# Mutations in a nanobody designed against a RelE/ParE family toxin

The target was a type II toxin-antitoxin system RelE/ParE family toxin from a Flavobacteriales bacterium.

Target sequence: MTLEVSTSARQRLLGIWKRIRDGSSVERAEKVEERLLLRANELLAEPLKGPPEPHLAELNEGHRFLLLGRYKIIYRIIGEVIHITDFFDTKQHPSRMRG

Starting nanobody, numbered sequentially: QVQLVESGGGLAQAGGSLRLSCAASGRTSGIKAMAWFRQPPGKEREFVAAGYVKRNITYYADSVKGRFTISRDNAKNTVYLQMNSLKPEDTAVYYCAASRHWAGLPLDENNYWGQGTQVTVSS

A model of the two together, with the target as the first chain:
Amino acid sequence: MTLEVSTSARQRLLGIWKRIRDGSSVERAEKVEERLLLRANELLAEPLKGPPEPHLAELNEGHRFLLLGRYKIIYRIIGEVIHITDFFDTKQHPSRMRG
Amino acid sequence: QVQLVESGGGLAQAGGSLRLSCAASGRTSGIKAMAWFRQPPGKEREFVAAGYVKRNITYYADSVKGRFTISRDNAKNTVYLQMNSLKPEDTAVYYCAASRHWAGLPLDENNYWGQGTQVTVSS
Repeated sequence: MTLEVSTSARQRLLGIWKRIRDGSSVERAEKVEERLLLRANELLAEPLKGPPEPHLAELNEGHRFLLLGRYKIIYRIIGEVIHITDFFDTKQHPSRMRG
Repeated sequence: QVQLVESGGGLAQAGGSLRLSCAASGRTSGIKAMAWFRQPPGKEREFVAAGYVKRNITYYADSVKGRFTISRDNAKNTVYLQMNSLKPEDTAVYYCAASRHWAGLPLDENNYWGQGTQVTVSS
């Protein structure tokens, strides 16, 4: 299996990084970014680890999530590829979540 | 302090394949991601693919998904781009880039660029 980050998820991760850099430091931003990617990497060994994401259930596309602190890592599995669709900040309204 | 050297470009026919290589040397500590960009004739440089150093995480531009594969040899500090099912639209100068940020690969935040290698795909 391989793990692929969508364009939308990459943009969200960059936004998280920039917000933390501006509010704290580059070093803190890089640490949070690294932890998010390490958490996502666990899916390569355990792709069904995350439970179904209820806020995206209406799409019926099999979205699941992992938690890391205040963030959800939103993903779905298509064939042999794990697609990361969002790095969602749970302080945001769930309607902003990307599938 | 980091040098990136591309190789493997050339001429291919539509439907053919090429494999690009990018070797990183110098002070490579702190590089978090390596990527491929391309500049088609008369167009702006555009993102192609990226991979995270020491992780099996990749992402691709929509235009190349399913045709191109990025991979890495960590022992050689080398990233590859396997380009299959080539189209004339893939004709461009391909650039290797390296970044100190995991997700921050906008063009203005990449720290290092290679010289580029020409890929030409004839119909």

All structures and effects were computed rather than measured, with each effect judged by comparing predicted interfaces.

## Tryptophan 102 to phenylalanine, alanine 103 to serine

These CDR3 mutations left predicted affinity about the same, so the starting design remained the incumbent. Binder Trp102 had packed against target Glu33, Glu34 and Leu37, and the smaller phenylalanine no longer reached Leu37. Both mutated positions also lost backbone hydrogen bonds to target Glu33, at no evident cost.

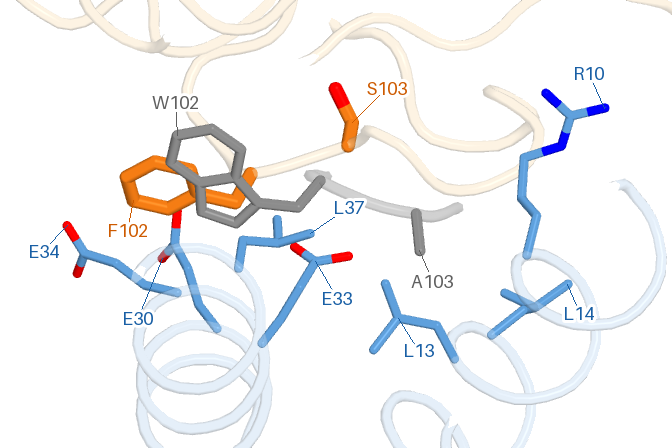
Tryptophan 102 to phenylalanine and alanine 103 to serine (old side chains gray, new orange), beside target Glu33, Glu34 and Leu37 (blue). Throughout, dashed lines are the polar contacts of just the one model drawn; the discussion ignores those that don't recur across predictions.

## Isoleucine 57 to lysine

Lysine at this CDR2 position decreased predicted affinity and was discarded. Binder Ile57 had rested on target Leu3 and Leu37, whereas the mutant could not be placed reliably. A charged group was probably a poor match for these leucines, which offer nothing to replace its surrounding water.

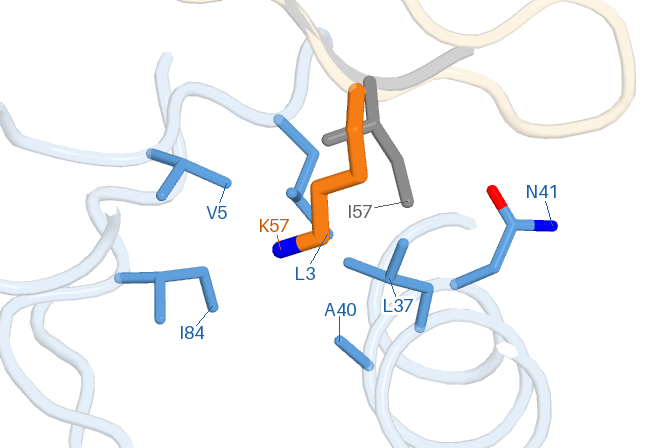
Isoleucine 57 to lysine, overlaid on the incumbent's pose near target Leu3 and Leu37.

## Isoleucine 57 to glutamate, threonine 58 to glycine

This pair was also expected to hurt and was dropped. No dependable binding geometry emerged. Glutamate may have been unwelcome beside the same target leucines, while flexible glycine may have loosened the backbone through which binder Thr58 had hydrogen-bonded to target strand residues Leu3 and Val5.

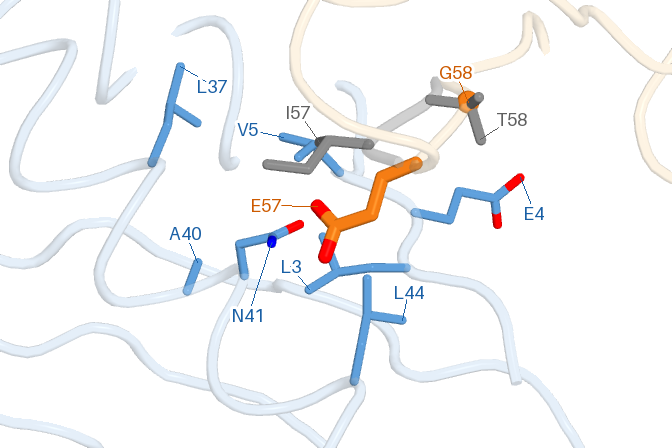
Isoleucine 57 to glutamate and threonine 58 to glycine, overlaid on the incumbent's pose near target Leu3, Val5 and Leu37.

## Tyrosine 59 to aspartate, alanine 103 to glycine

Predicted affinity hardly moved with these mutations, and the incumbent stood. Binder Asp59 preserved the tyrosine's packing against target Val5 and Arg10 and added a salt bridge to Arg10, while binder Glu109 gained one to target Lys18. These gains may have been offset, since binder Gly103 lacked the backbone hydrogen bond to target Glu33 and binder Tyr60 left target Glu4.

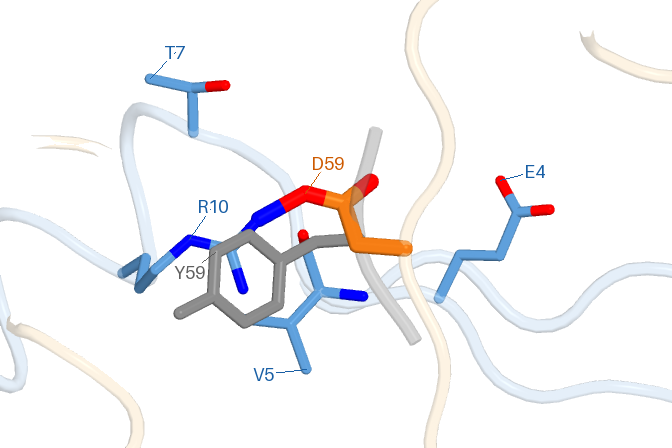
Tyrosine 59 to aspartate, beside target Val5 and Arg10.

## Isoleucine 57 to valine, tryptophan 102 to asparagine

The double mutant was predicted to be neutral and was not retained. Binder Val57 kept its packing on target Leu3, and binder Asn102 on target Glu33, but neither shorter side chain reached target Leu37. New packing between binder Asn56 and target Leu44 may have compensated. A large ring at position 102 was apparently dispensable here.

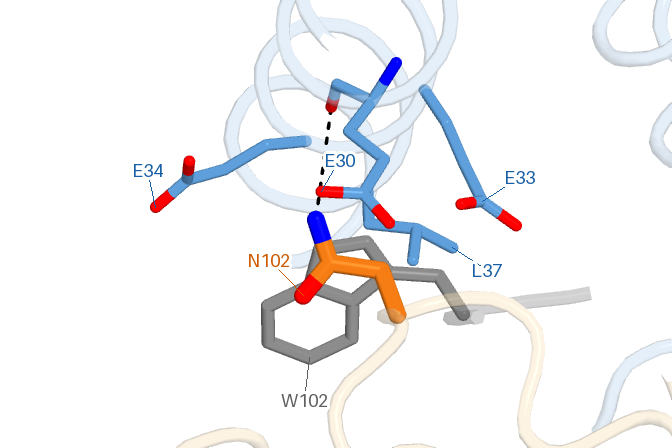
Tryptophan 102 to asparagine, beside target Glu33, Glu34 and Leu37.

## Isoleucine 57 to valine, tryptophan 102 to phenylalanine, leucine 105 to arginine

Together these mutations were expected neither to help nor to hurt, leaving the incumbent in place. Binder Leu105 had only grazed target Arg10, whereas the longer, positive arginine lay against target Trp17 and formed a salt bridge with target Glu30. Against that gain, binder Val57 lost target Leu37, and binder Phe102 retained only its packing on that leucine.

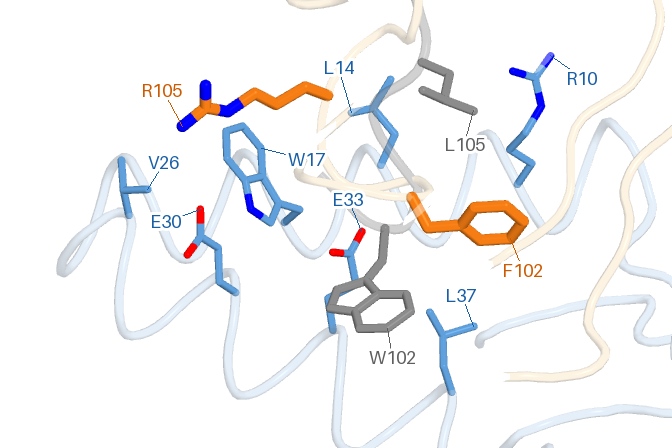
Tryptophan 102 to phenylalanine and leucine 105 to arginine, beside target Trp17, Glu30 and Leu37.

## Isoleucine 57 to asparagine, proline 106 to arginine

Predicted affinity decreased for this mutant, which was set aside. Its position on the target was uncertain. Polar asparagine probably suited target Leu3 and Leu37 less well than isoleucine had. Replacing binder Pro106, which had lightly touched target Arg10, could also have loosened the loop or brought like charges together.

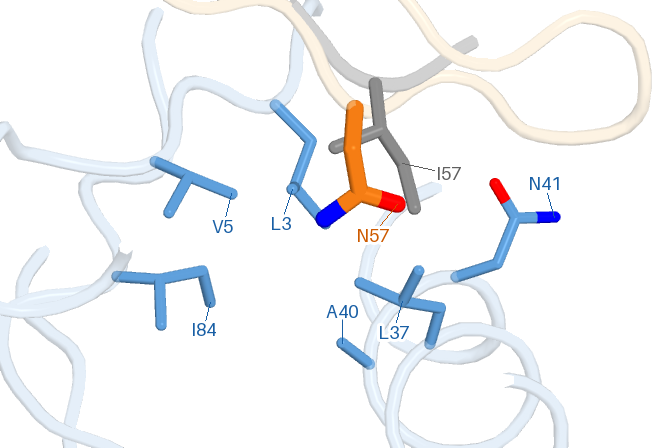
Isoleucine 57 to asparagine, overlaid on the incumbent's pose near target Leu3 and Leu37.

## Asparagine 56 to histidine, isoleucine 57 to phenylalanine, tyrosine 59 to valine

This combination made little difference to predicted affinity and was not adopted. Binder Phe57 kept target Leu3 and Leu37 and extended to Ala40 and Asn41, suggesting room for a larger hydrophobic group. Binder Val59 preserved packing on target Val5 and Arg10, and binder His56 stayed as peripheral as the asparagine.

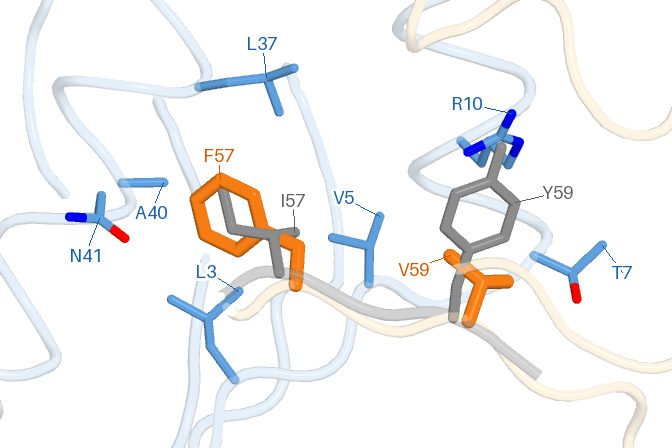
Isoleucine 57 to phenylalanine and tyrosine 59 to valine, beside target Leu3, Val5, Arg10 and Leu37.

## Tyrosine 52 to phenylalanine, isoleucine 57 to valine

These CDR2 mutations were expected to hurt, and the incumbent was kept. Both original side chains had packed against target Leu37, and the mutant yielded no trustworthy pose. Valine had been tolerated in other combinations, but the tyrosine's lost hydroxyl was not tested alone. The contacts did not explain the result.

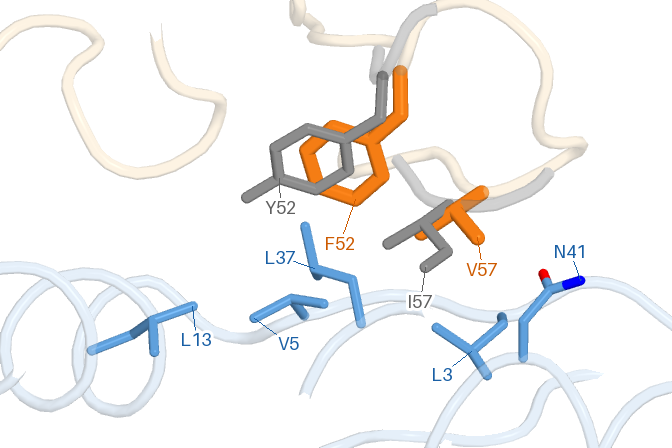
Tyrosine 52 to phenylalanine and isoleucine 57 to valine, beside target Leu3 and Leu37.

## Tyrosine 52 to tryptophan, arginine 55 to histidine, isoleucine 57 to serine

The triple mutation decreased predicted affinity and was rejected. The original residues had together covered target Leu3, Leu37, Leu38 and Asn41, but their replacements could not be positioned with confidence. Serine fitted the pattern of unfavorable polar residues at binder position 57, although either new ring could have contributed.

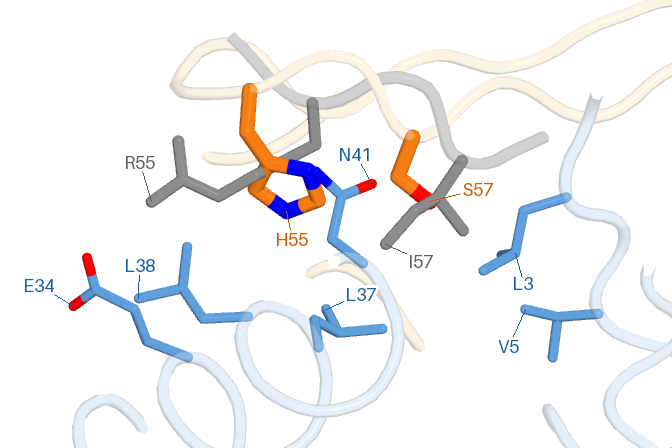
Arginine 55 to histidine and isoleucine 57 to serine, beside target Leu3, Leu37, Leu38 and Asn41.

## Arginine 55 to glycine

Glycine at this CDR2 position increased predicted affinity, and the mutant became the incumbent. Binder Arg55 had packed against target Leu38 and Asn41, whereas glycine merely brushed Asn41. Elsewhere, binder Ala103 gained a backbone hydrogen bond to target Arg10, and binder Trp102 stopped packing on target Glu33. Because local contact shrank, the benefit plausibly came from letting the loops settle differently.

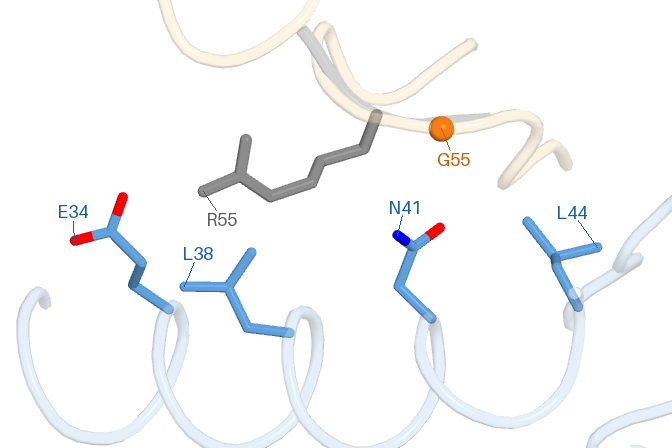
Arginine 55 to glycine, beside target Leu38 and Asn41.

## Isoleucine 57 to valine, tryptophan 102 to phenylalanine, alanine 103 to serine

This set was expected to help and was carried forward. Binder Ser103 kept the alanine's backbone hydrogen bonds to target Arg10 and Glu33 and its packing on Leu13 and Leu14, while its hydroxyl added a hydrogen bond to Glu33. Binder Asn56 gained a backbone hydrogen bond to target Asn41. Meanwhile, binder Val57 gave up target Leu37, and binder Phe102 kept that leucine but lost target Val5 and Leu13.

The new hydrogen bonds may have outweighed the lost packing, although no mutation was isolated. The same CDR3 pair had been neutral in the starting design, suggesting that context mattered.

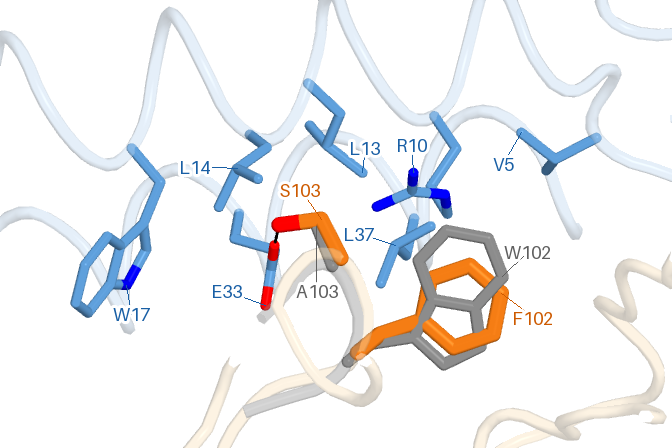
Tryptophan 102 to phenylalanine and alanine 103 to serine, beside target Arg10, Leu13, Leu14, Glu33 and Leu37.

## Threonine 58 to glutamine

With glutamine here, predicted affinity was essentially unchanged, and threonine stayed. The backbone pairing with target Leu3 and Val5 survived, while the threonine's side-chain hydrogen bond to the Leu3 backbone disappeared. Binder Asn56 gained a backbone bond to target Leu3, and binder Val57 lost target Asn41. Position 58 appeared to act mainly through its backbone.

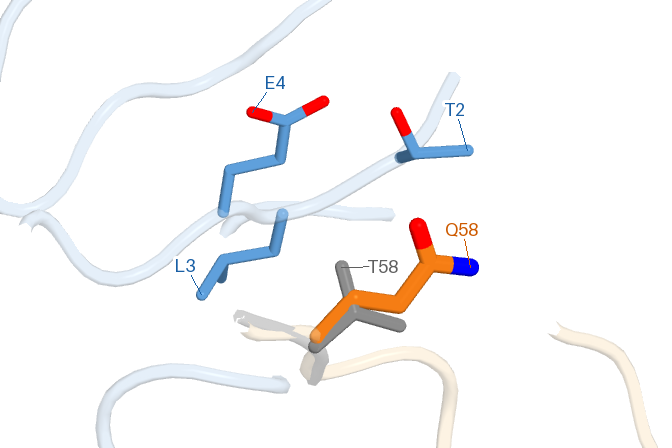
Threonine 58 to glutamine, beside target Thr2, Leu3 and Glu4.

## Tyrosine 59 to aspartate, phenylalanine 102 to tryptophan

A decrease in predicted affinity followed these mutations, and neither was kept. Binder Asp59 formed a salt bridge with target Arg10 but lost target Val5, while binder Trp102 reached both. Hydrogen bonds from binder Tyr52 to target Glu34 and from the binder Ser103 backbone to target Arg10 disappeared, as did packing of binder Val57 on target Asn41. The new contacts may have come at the expense of the surrounding fit.

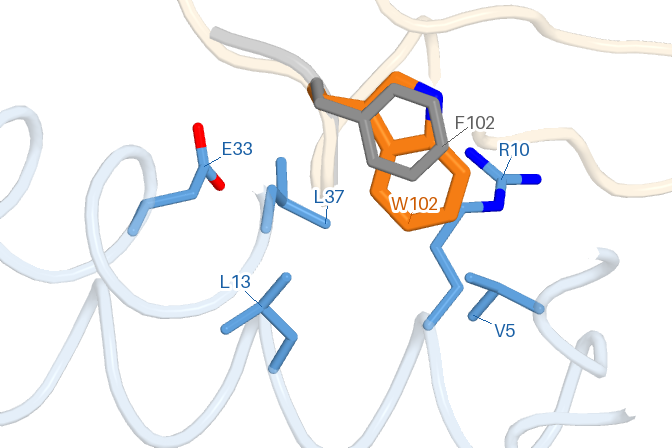
Phenylalanine 102 to tryptophan, beside target Val5, Arg10, Glu33 and Leu37.

## Lysine 32 to arginine, threonine 58 to leucine

Predicted affinity increased with this pair, giving a new incumbent. In CDR1, Arg32 maintained the lysine's salt bridge to target Glu34. Binder Leu58 preserved the backbone pairing with target Leu3 and Val5 but lacked the threonine's side-chain hydrogen bond. Arginine's broad charged group can pair well with a carboxylate, but the contacts did not account for the gain.

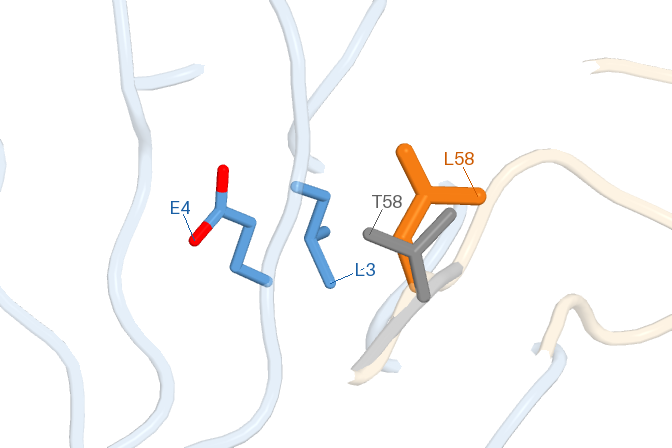
Threonine 58 to leucine, beside target Leu3 and Glu4.

## Asparagine 56 to histidine, phenylalanine 102 to isoleucine

These mutations were expected to hurt severely and were discarded. Both positions kept their contacts, with binder His56 adding packing on target Leu44 and binder Ile102 on target Glu33 and Glu34. Elsewhere, binder Tyr59 shifted from target Ser6 and Thr7 to Val5, binder Val57 lost target Asn41, and binder Phe47 and Asp62 reached target Arg10 and Thr7, respectively. This suggested a less favorable seating, without clearly explaining so large a decrease.

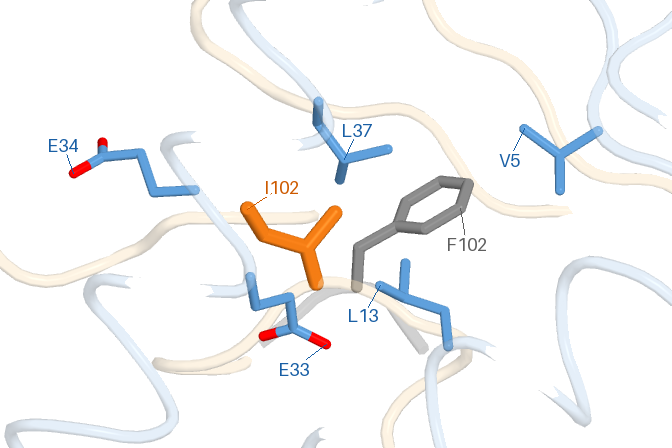
Phenylalanine 102 to isoleucine, beside target Glu33, Glu34 and Leu37.

## Tyrosine 52 to phenylalanine, asparagine 56 to aspartate

These CDR2 mutations increased predicted affinity, and both were retained. Binder Phe52 kept target Leu37 and Leu38 and added packing on Glu34, while binder Asp56 preserved the backbone hydrogen bond to target Asn41. Binder Arg32 gained a salt bridge to target Glu30 and packing on Glu34, and binder Val57 reached target Leu37, suggesting a closer fit along the helix.

Binder Phe52 and Val57 had together been unfavorable in the starting design, so their effect apparently depended on the other mutations present.

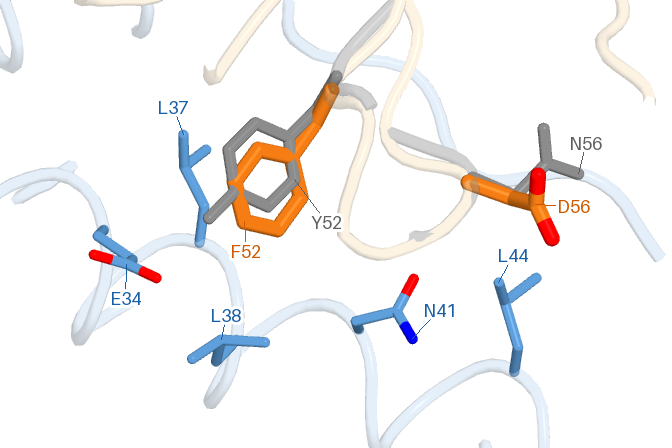
Tyrosine 52 to phenylalanine and asparagine 56 to aspartate, beside target Glu34, Leu37, Leu38 and Asn41.

## Serine 103 to lysine, proline 106 to glutamine

Predicted affinity decreased sharply with these CDR3 mutations, and the incumbent stood. Binder Lys103 lay against target Leu14 and Trp17, without the serine's hydrogen bonds to target Arg10 and Glu33 or its packing on Leu13. Binder Gln106 only skimmed target Arg10, where proline had packed, and binder Tyr59 lost packing on target Ser6 and a hydrogen bond to Thr7.

New contacts, including those from binder Phe102 and Gly104 to target Glu33, did not compensate. Lysine was probably too long for the serine's site, although losing the rigid proline may also have mattered.

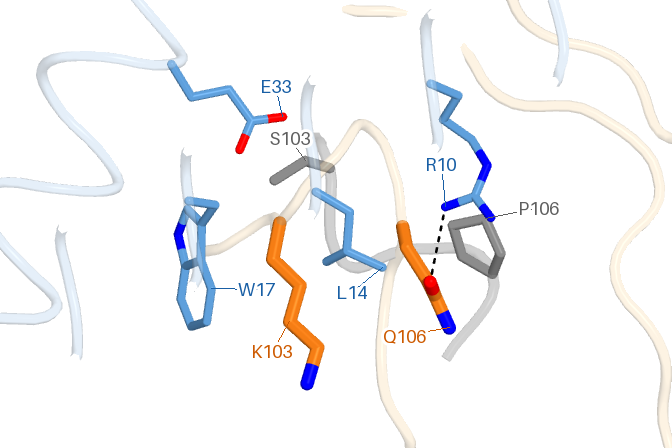
Serine 103 to lysine and proline 106 to glutamine, with the incumbent overlaid on the mutant's pose near target Arg10, Leu14, Trp17 and Glu33.

## The final design and the target's preferences

The best design combined lysine 32 to arginine, tyrosine 52 to phenylalanine, arginine 55 to glycine, asparagine 56 to aspartate, isoleucine 57 to valine, threonine 58 to leucine, tryptophan 102 to phenylalanine and alanine 103 to serine. Its predicted affinity was far higher than that of the starting nanobody, and its interface was modelled with confidence.

Final sequence: QVQLVESGGGLAQAGGSLRLSCAASGRTSGIRAMAWFRQPPGKEREFVAAGFVKGDVLYYADSVKGRFTISRDNAKNTVYLQMNSLKPEDTAVYYCAASRHFSGLPLDENNYWGQGTQVTVSS

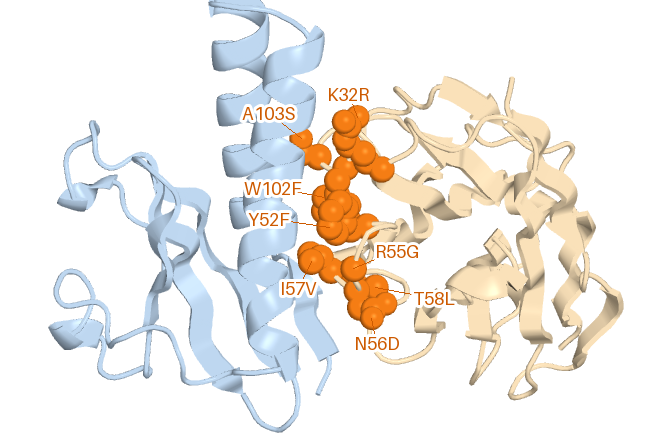
The whole final complex, with the target pale blue, the binder pale orange and side chains differing from the start as orange spheres.

The predictions favored a CDR2 that covered target Leu3, Leu37 and Leu38 with hydrophobic side chains at binder positions 52 and 57. They also favored glycine at 55, the only gain traced to a single mutation. Binder position 58 paired with the target strand through its backbone and accepted threonine, glutamine or leucine, while binder Tyr59 covered target Ser6, Thr7 and Arg10.

In CDR3, the favored arrangement placed Phe102 against target Leu37 and a small residue at 103, where serine could hydrogen-bond to target Glu33. Positive side chains on the binder, Arg32, Lys54 and Arg100, complemented target Glu30 and Glu34.

The predictions most consistently disfavored charged or polar residues at binder position 57. They also weighed heavily against binder Lys103 with Gln106 and Ile102 with His56, each tested only as a pair. Extra contacts or salt bridges did not reliably increase predicted affinity, and the same mutations could fare differently once the rest of the binder had changed.